Q: What is the target, and where does the binder sit?

A: It is a DUF2726 domain-containing protein from Paenibacillus, possibly just one domain of it. The binder, an antibody Fv, sits against the end of the target's last helix and the neighbouring strands and loops. None of these binders has been made or assayed, so structures and outcomes alike are computed.

Q: Here is the target: MWTLLSELLNQDDKYNNLIFTTQVYLKNLLNNTAKLNDEELSYVKHNSSVDFVIYYKLNKQPLLVIEVDGFSYHENNVQQSRRDVLKNGILKKYDLPLLRLATTGSNEEEKIKNELDKVLMGG

And here is the starting Fv: VH: EVQLVESGGDLVKPGGSLKLSCAASRFDFSFFYMSWVRQTPDKRLEWVATINGDGNKKYYPDSVKGRFTISRDNAKNTLYLQMSSLRSEDTAMYYCARIFRGNLQYWGQGTSVTVSS VL: DVVMTQTPLSLPVSLGDQASISCRSSQSLLDSDGNTYLHWYLQKPGQSPKVLMYKVSNRASGVSDRFSGSGSGTDFTLKISRVEAEDLGVYFCSQTHNKKITFGAGTKLELK

Predicted starting complex, target first:
Amino acid sequence: MWTLLSELLNQDDKYNNLIFTTQVYLKNLLNNTAKLNDEELSYVKHNSSVDFVIYYKLNKQPLLVIEVDGFSYHENNVQQSRRDVLKNGILKKYDLPLLRLATTGSNEEEKIKNELDKVLMGG
Amino acid sequence: EVQLVESGGDLVKPGGSLKLSCAASRFDFSFFYMSWVRQTPDKRLEWVATINGDGNKKYYPDSVKGRFTISRDNAKNTLYLQMSSLRSEDTAMYYCARIFRGNLQYWGQGTSVTVSS
Amino acid sequence: DVVMTQTPLSLPVSLGDQASISCRSSQSLLDSDGNTYLHWYLQKPGQSPKVLMYKVSNRASGVSDRFSGSGSGTDFTLKISRVEAEDLGVYFCSQTHNKKITFGAGTKLELK
């Protein structure tokens, strides 16, 4: 994923002002906690993170959150499924677009490009 | 702060042609979709054209398709609208606007186009 | 094309009043991505339009919390809790679908 994002953001001049980071605390993506209920607030306070964030570097505005889902404990754990629902809901409340990727490869590049286009132009 | 300045509006006769320009500054012009939107004398807003950052995707309503062409020069940070076969119903204030997340985030001051005999 | 219908077309108010503006679309604005691309713009006298609200309920930067947007599907409402002189002007709702943009006819918010 790191290599894919690095290559993608360098291959096209329209992405020149985009950067990405990894393992970003969810609390660092939120301007405030005013939209959170008590369960969501507890979730954010426990240093919950997202796998990747693409930013517009001039103002450090988050543009797209990327989660890479593995075959490990996350897909088969009821508690982790609840945490994913909380994370998705929080990101939606704060208008932070989310792309979940099950695998890596060339299809993932096309999916990322399509989501960036939606961030620009909408639906 | 984002700056958009339209120019090239004029009085033209029906069937005439006109090219509008929009000078963009203080943002990464090549990243954003850009649009032209017009406001007719009755104060209604009408979308006219949209172009993506690369300039390879262009979108128009049926009312102007085939008569108007949106283009951009990313080296000059300039958006264009080439208008031909102008009609009296094309009389309007023409705005350029920057699009983000589907909305017209920033608008210029506009340039006035009048199509009259 | 998606037709946007605003009511009322003229809304006379006194300063301090609550104000409510309705926008209806000819088809659902719920996108397959779960977002609703319904936006509000304000054009103050002698000025260009400015974005006020985007995606139904999100305030644009610098917009007072006196403004709130709501609705779903085809029915949307913009509310102003206490009208101030700076709020006067024409309010437009707008939608984006398949790279196409349409606007309502506008609602003029003006003093009685």
């Amino acid at each position: 994923m790191w290599t894919l994002l690095s290559e993608l953001l360098n291959q096209d001049d329209k992405y020149n002002n985009l950067i990405f980071t990894t393992q970003v605390y969810l609390k660092n993506l939120l301007n405030n906690t005013a939209k959170l209920n008590d369960e969501e607030l507890s979730y954010v306070k426990h240093n919950s993170s997202v796998d990747f964030v693409i930013y517009y570097k001039l103002n450090k505005q988050p543009l797209l959150v990327i989660e890479v889902d593995g075959f490990s404990y996350h897909e088969n754990n009821v508690q982790q499924s609840r945490r994913d629902v909380l994370k998705n809901g929080i990101l939606k409340k704060y208008d932070l677009p989310l792309l979940r990727l099950a695998t890596t490869g060339s299809n993932e590049e096309e999916k990322i490009k399509n989501e960036l286009d939606k961030v620009l132009m909408g639906g | 702060e984002v700056q958009l300045v339209e120019s090239g509006g004029d009085l033209v006769k029906p069937g005439g042609s006109l090219k509008l320009s929009c000078a963009a500054s203080r943002f990464d012009f090549s990243f954003f979709y850009m649009s032209w939107v017009r406001q007719t004398p009755d104060k209604r807003l009408e979308w006219v054209a949209t172009i993506n950052g690369d300039g390879n995707k262009k979108y128009y309503p049926d009312s102007v398709k085939g008569r108007f062409t949106i283009s951009r020069d990313n080296a000059k940070n300039t958006l264009y609208l080439q208008m031909s076969s102008l009609r009296s119903e094309d009389t309007a204030m023409y705005y350029c606007a920057r699009i983000f997340r589907g909305n017209l985030q920033y608008w210029g001051q506009g340039t006035s186009v009048t199509v009259s005999s | 094309d998606v037709v946007m219908t605003q009511t009322p077309l003229s809304l006379p108010v006194s300063l301090g009043d609550q104000a409510s503006i309705s926008c209806r679309s000819s088809q659902s604005l719920l996108d397959s991505d779960g977002n609703t691309y319904l936006h509000w713009y304000l054009q103050k006298p002698g000025q260009s339009p400015k974005v006020l609200m985007y995606k139904v309920s999100n305030r644009a930067s610098g917009v007072s919390d006196r403004f709130s947007g709501s609705g779903s599907g085809t029915d949307f409402t913009l509310k102003i809790s206490r009208v101030e002189a700076e709020d006067l002007g024409v309010y437009f709702c707008s939608q984006t679908h398949n790279k196409k943009i349409t606007f309502g006819a506008g609602t003029k918010l003006e003093l009685k």

How are residues identified?

A: Numbering runs sequentially along each chain, without an antibody scheme. Binder residues carry HC or LC, for heavy or light chain; all others are the target's. Each variant is built on, and compared with, the best design so far.

Q: What happens with tyrosine in place of HC Phe31, aspartate in place of HC Gly102, serine in place of LC Asp31 and lysine in place of LC Tyr54?

A: Predicted affinity is far lower, with no reliable pose. HC Phe31 lay against target Leu18, Tyr56 and Leu120, while the other three only grazed the target. No single substitution can be blamed.

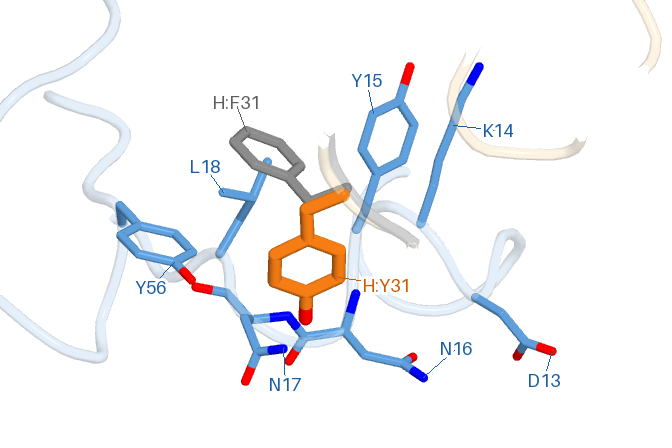
Tyrosine in place of HC Phe31, overlaid on the earlier pose near target Leu18 and Tyr56, with the old side chain gray, the new orange and the target blue. The close-ups each come from a single predicted structure, whose polar contacts are dashed; the text goes by what most predictions agree on, which may be fewer bonds.

Q: And tryptophan in place of both HC Phe31 and LC Lys99?

A: This is predicted to impair binding severely, leaving the pose uncertain. Tryptophan may crowd the HC Phe31 site, and it cannot reproduce LC Lys99's salt bridge to target Asp117.

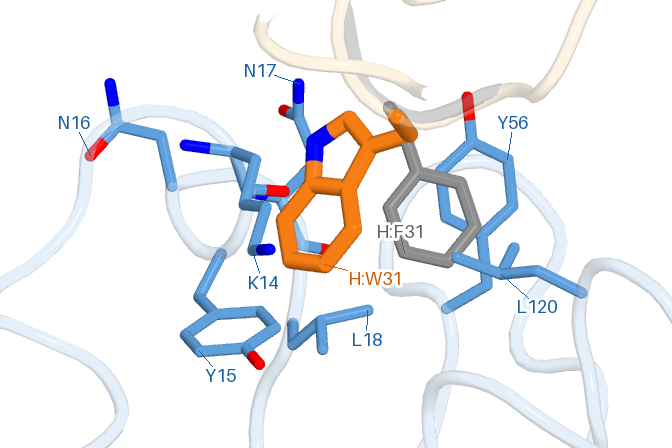
Tryptophan in place of HC Phe31, overlaid on the earlier pose near target Leu18, Tyr56 and Leu120.

Q: What about methionine in place of HC Asp28, arginine in place of HC Tyr33 and proline in place of HC Arg101?

A: The modelled interface deteriorates sharply, with no dependable placement. The first two original residues hydrogen-bonded to target Asn17 and Asp117, respectively. HC Arg101 paired with Asp95 and made backbone hydrogen bonds to Val119 and Leu120; proline lacks both its charge and its backbone NH.

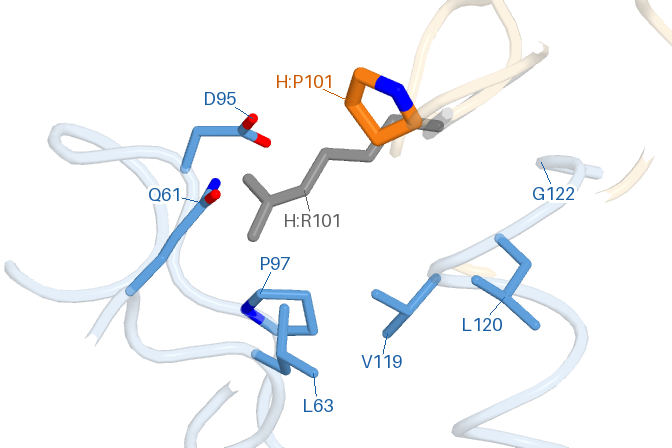
Proline in place of HC Arg101, overlaid on the earlier pose near target Asp95, Val119 and Leu120.

Q: Leucine in place of HC Phe100, with asparagine in place of HC Gly102?

A: The pair is expected to reduce affinity greatly, and the pose is unresolved. HC Phe100 covered target Gln61, Leu63, Val119 and Leu120. HC Gly102 skirted Leu120 to Gly122, where a side chain may not fit.

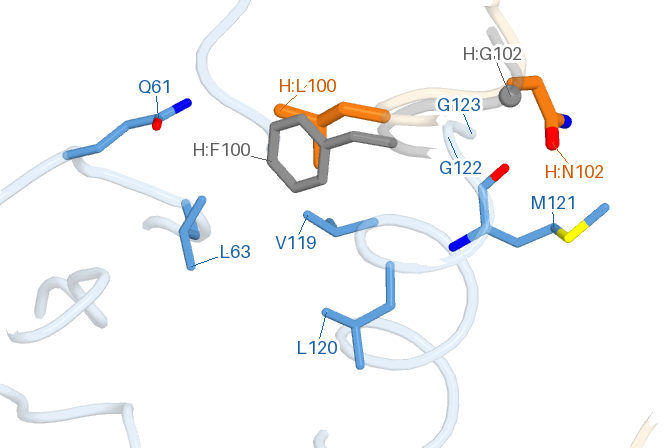
Leucine and asparagine in place of HC Phe100 and Gly102, near target Leu63 and Leu120.

Q: Glycine in place of HC Ser30, and tyrosine in place of LC Asn58?

A: These are predicted to strengthen binding greatly, and both are kept. LC Asn58 hardly reached the target, whereas tyrosine rests on Asp95 and hydrogen-bonds to the Lys92 backbone, a bond LC Gly34 gives up. LC Tyr54 also gains a hydrogen bond to Asp95. HC Gly30 has no lasting contact, so the tyrosine's longer reach is the likelier cause.

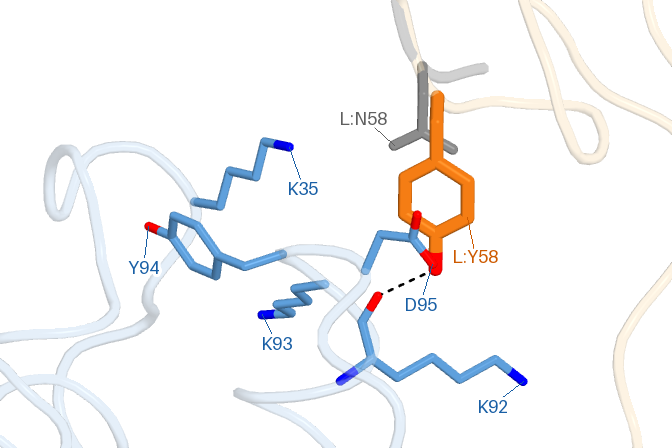
Tyrosine in place of LC Asn58, near target Lys92 and Asp95.

Q: On HC, what about serine in place of Asp28, tryptophan in place of Phe31, asparagine in place of Tyr33 and valine in place of Gly102?

A: Predicted affinity is much lower, and no trustworthy pose emerges. HC Tyr33 spanned target Asp117, Leu120 and Met121, probably too far for asparagine. Valine may also disturb the backbone hydrogen bond HC Gly102 now makes with Leu120.

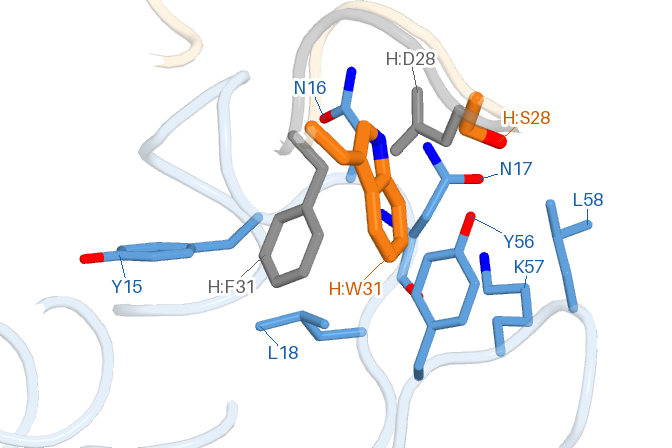
Tryptophan and serine in place of HC Phe31 and Asp28, overlaid on the earlier pose near target Asn17 and Tyr56.

Q: Lysine in place of HC Arg101, valine in place of HC Gly102 and threonine in place of LC Asp33?

A: This is predicted to weaken binding drastically, leaving the placement unclear. Lysine keeps the charge facing target Asp95 but lacks arginine's flat, multi-donor tip; valine's bulk could equally be responsible. LC Asp33 only brushed Lys118.

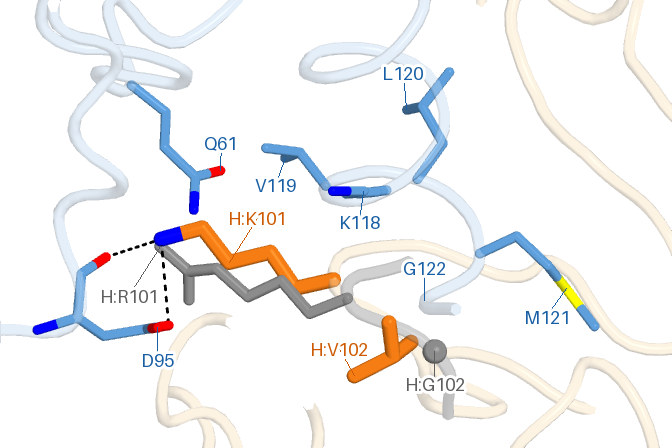
Lysine and valine in place of HC Arg101 and Gly102, near target Asp95 and Leu120.

Q: Alanine in place of HC Asp28, leucine in place of HC Phe100 and glutamine in place of LC Arg59?

A: The modelled interface improves, and all three carry forward. Alanine loses the hydrogen bond to target Asn17 but still touches it and Tyr56. Leucine retains only Val119 and Leu120, and LC position 59 stays out of contact. LC Tyr37 gains a hydrogen bond to the Gly123 backbone, but the contacts do not clearly explain the improvement. Since leucine is tolerated here, asparagine at HC 102 probably caused that earlier pair's decline.

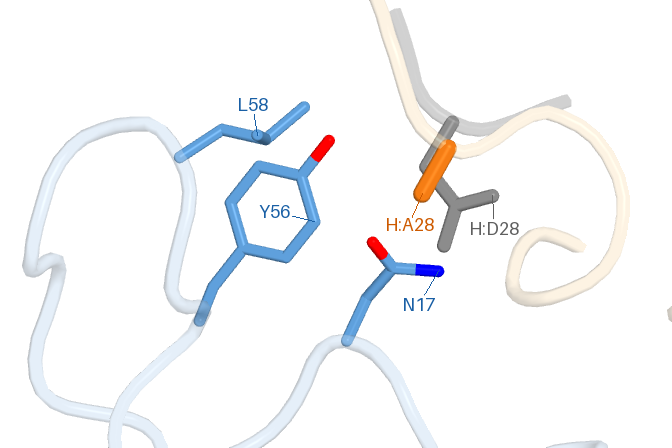
Alanine in place of HC Asp28, near target Asn17 and Tyr56.

Q: Serine in place of HC Ala28, leucine in place of HC Phe32, phenylalanine in place of HC Gly102 and glutamate in place of LC Asp33?

A: Predicted affinity is far lower, without a credible pose. HC Phe32 lay on target Tyr56 and Leu120. Losing that ring could matter, as could adding one where HC Gly102 meets the target's backbone.

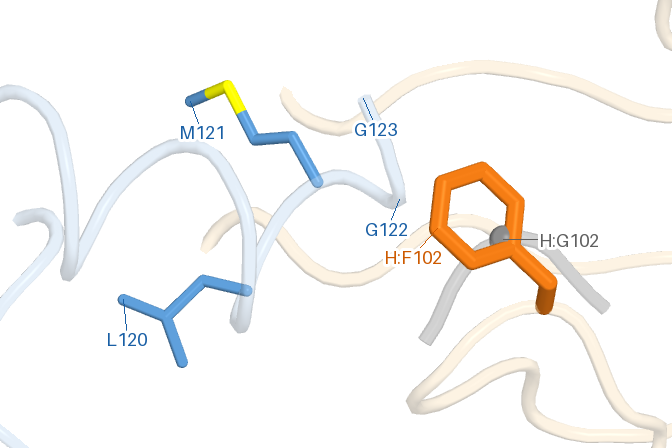
Phenylalanine in place of HC Gly102, near target Leu120 to Gly123.

Q: Valine in place of HC Ile99, and histidine in place of LC Lys99?

A: Predicted affinity is essentially unchanged, and neither is kept. Both positions still touch target Met121, and LC Lys99 had already lost its salt bridge. Histidine adds a backbone hydrogen bond to Gly123 while LC Tyr37 loses one, suggesting an even trade.

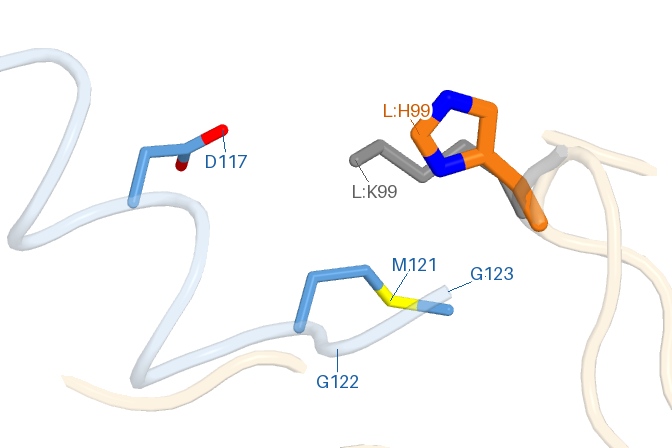
Histidine in place of LC Lys99, near target Met121 and Gly123.

Q: Leucine in place of HC Phe27, and valine in place of LC Ile101?

A: These are expected to reduce affinity. HC position 27 still just skims target Tyr56 and Leu58, and LC 101 makes no steady contact. Packing on Met121, Asp95 and Gly123 thins elsewhere, so the original residues may support the loops indirectly.

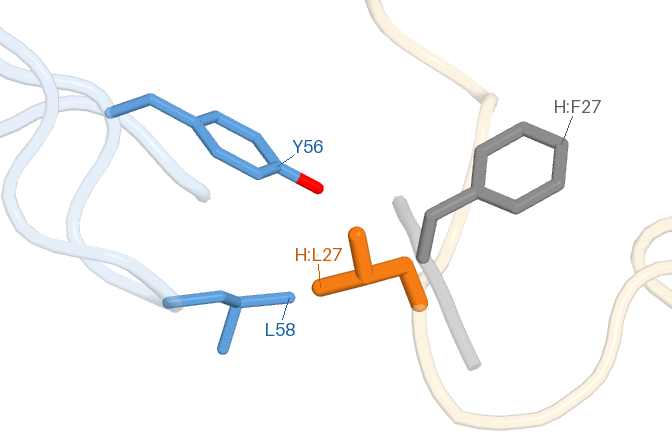
Leucine in place of HC Phe27, near target Tyr56 and Leu58.

Q: Histidine in place of both HC Phe31 and LC Tyr54, with valine in place of HC Phe32?

A: The modelled interface deteriorates badly, and the pose becomes doubtful. The phenylalanines shared target Tyr56 and Leu120, a patch probably less suited to polar histidine or short valine. LC Tyr54's hydrogen bond to Asp95 is also at stake.

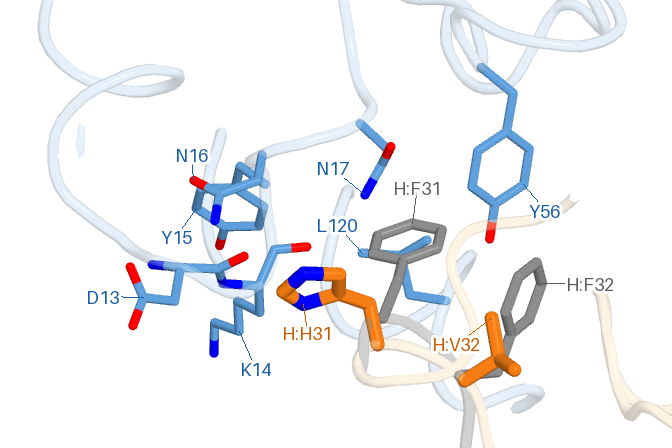
Histidine and valine in place of HC Phe31 and Phe32, near target Tyr56 and Leu120.

Q: Asparagine in place of HC Gly30, phenylalanine in place of HC Leu100, glutamate in place of HC Gln105 and leucine in place of LC Thr96?

A: Together they are predicted to improve binding, and all are kept. Asparagine adds a hydrogen bond to the target's Asp13 backbone, and the restored phenylalanine regains Gln61 and Leu63. Leucine lays a nonpolar side chain on Met121 and Gly122, where threonine only grazed Met121. Glutamate has no stable contact. Their individual shares are unknown.

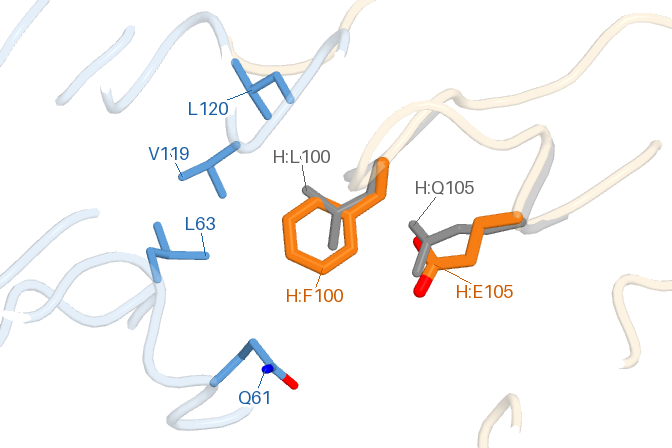
Phenylalanine and glutamate in place of HC Leu100 and Gln105, with target Gln61, Leu63, Val119 and Leu120.

Q: Histidine in place of both HC Phe27 and LC Lys99, with glycine in place of HC Phe31?

A: Predicted affinity is much lower. Glycine gives up the ring's packing on target Tyr15, Leu18, Tyr56, Leu63 and Leu120, and HC Ala28 loses its contacts too. LC histidine was tolerated before and still touches Met121, which points to the HC substitutions.

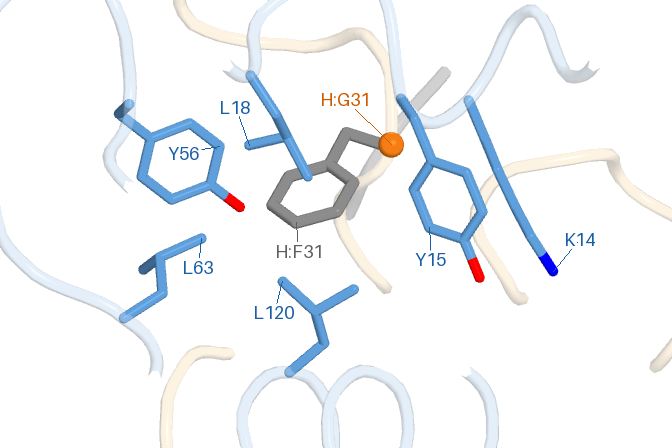
Glycine in place of HC Phe31, near target Leu18, Tyr56 and Leu120.

Q: Threonine in place of HC Asn30, arginine in place of HC Tyr33, histidine in place of HC Asp54 and phenylalanine in place of LC Leu96?

A: This is predicted to impair binding heavily, with no convincing pose. Arginine might pair with target Asp117 but probably covers Leu120 and Met121 poorly. HC Asp54's salt bridge to Lys14 is also sacrificed.

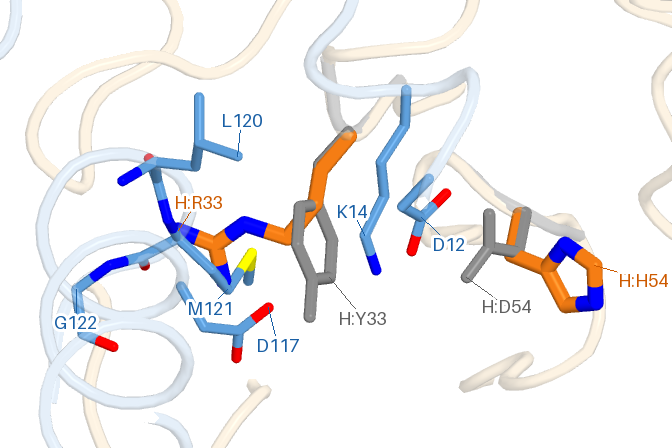
Arginine and histidine in place of HC Tyr33 and Asp54, overlaid on the earlier pose near target Lys14 and Asp117.

Q: Glutamate in place of HC Asp54, and aspartate in place of HC Gly102?

A: These are expected to reduce affinity steeply, leaving the pose unsettled. Glutamate preserves the charge facing target Lys14, so suspicion falls on aspartate, which adds bulk and charge beside Leu120.

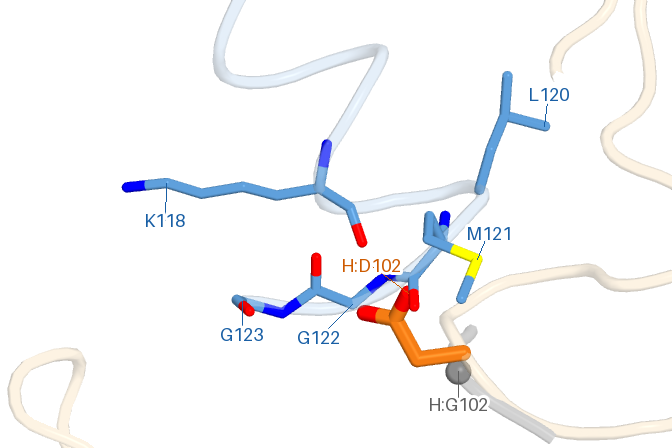
Aspartate in place of HC Gly102, overlaid on the earlier pose near target Leu120 and Met121.

Q: Tyrosine in place of HC Phe31, glutamine in place of HC Phe100, tryptophan in place of LC Tyr58 and aspartate in place of LC Lys99?

A: The set is predicted to weaken binding greatly, and no pose is reliable. Both HC substitutions bring polar groups to largely nonpolar sites. Tryptophan lacks the hydroxyl that presumably bonds to target Lys92, and aspartate may repel Asp117.

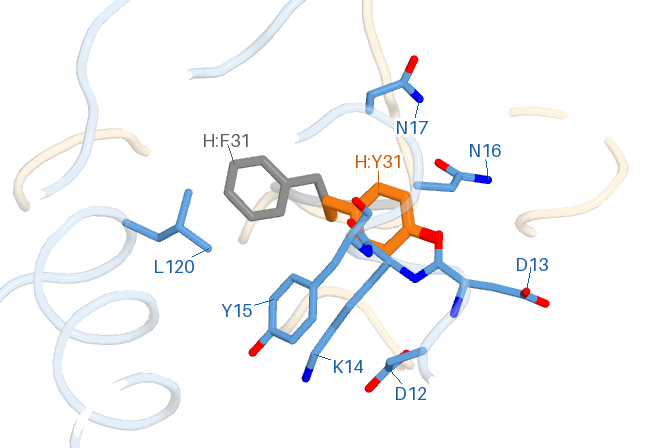
Tyrosine in place of HC Phe31, overlaid on the earlier pose near target Tyr15 and Leu120.

Q: Which design is best overall?

A: The one that differs from the start by HC Ala28, Asn30 and Glu105, and LC Tyr58, Gln59 and Leu96. Its modelled pose is confident and its predicted affinity far higher.

Its sequence is: VH: EVQLVESGGDLVKPGGSLKLSCAASRFAFNFFYMSWVRQTPDKRLEWVATINGDGNKKYYPDSVKGRFTISRDNAKNTLYLQMSSLRSEDTAMYYCARIFRGNLEYWGQGTSVTVSS VL: DVVMTQTPLSLPVSLGDQASISCRSSQSLLDSDGNTYLHWYLQKPGQSPKVLMYKVSYQASGVSDRFSGSGSGTDFTLKISRVEAEDLGVYFCSQLHNKKITFGAGTKLELK

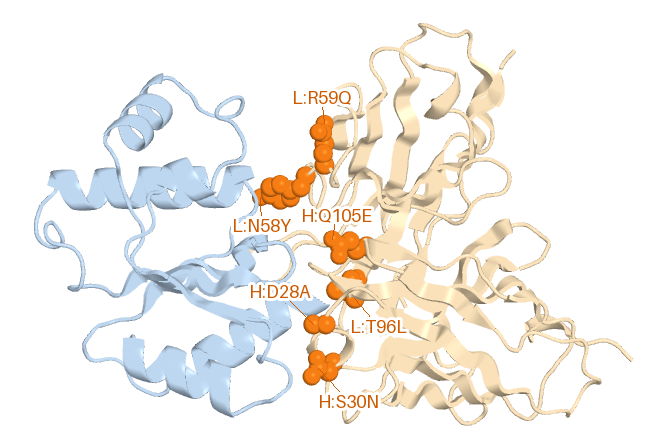
The final complex, with the target pale blue, the binder pale orange and side chains that differ from the start as orange spheres.

Q: What does this target want from a binder?

A: The predictions favor nonpolar cover around target Tyr56, Leu63, Leu120 and Met121, supplied by HC Phe31, Phe32, Tyr33 and Phe100 and LC Leu96. Leucine is tolerated at HC 100.

Around that core, they favor HC Arg101 and LC Lys55 pairing with Asp95, and HC Asp54 pairing with Lys14. Hydrogen bonds run from LC Tyr54 to Asp95, HC Tyr33 to Asp117, LC Tyr58 to the Lys92 backbone and HC Asn30 to the Asp13 backbone.

They disfavor any side chain tried at HC Gly102 and the replacements tried for HC Phe31, Phe32, Tyr33 and Arg101, although these always came with other substitutions, so each position's role remains an inference.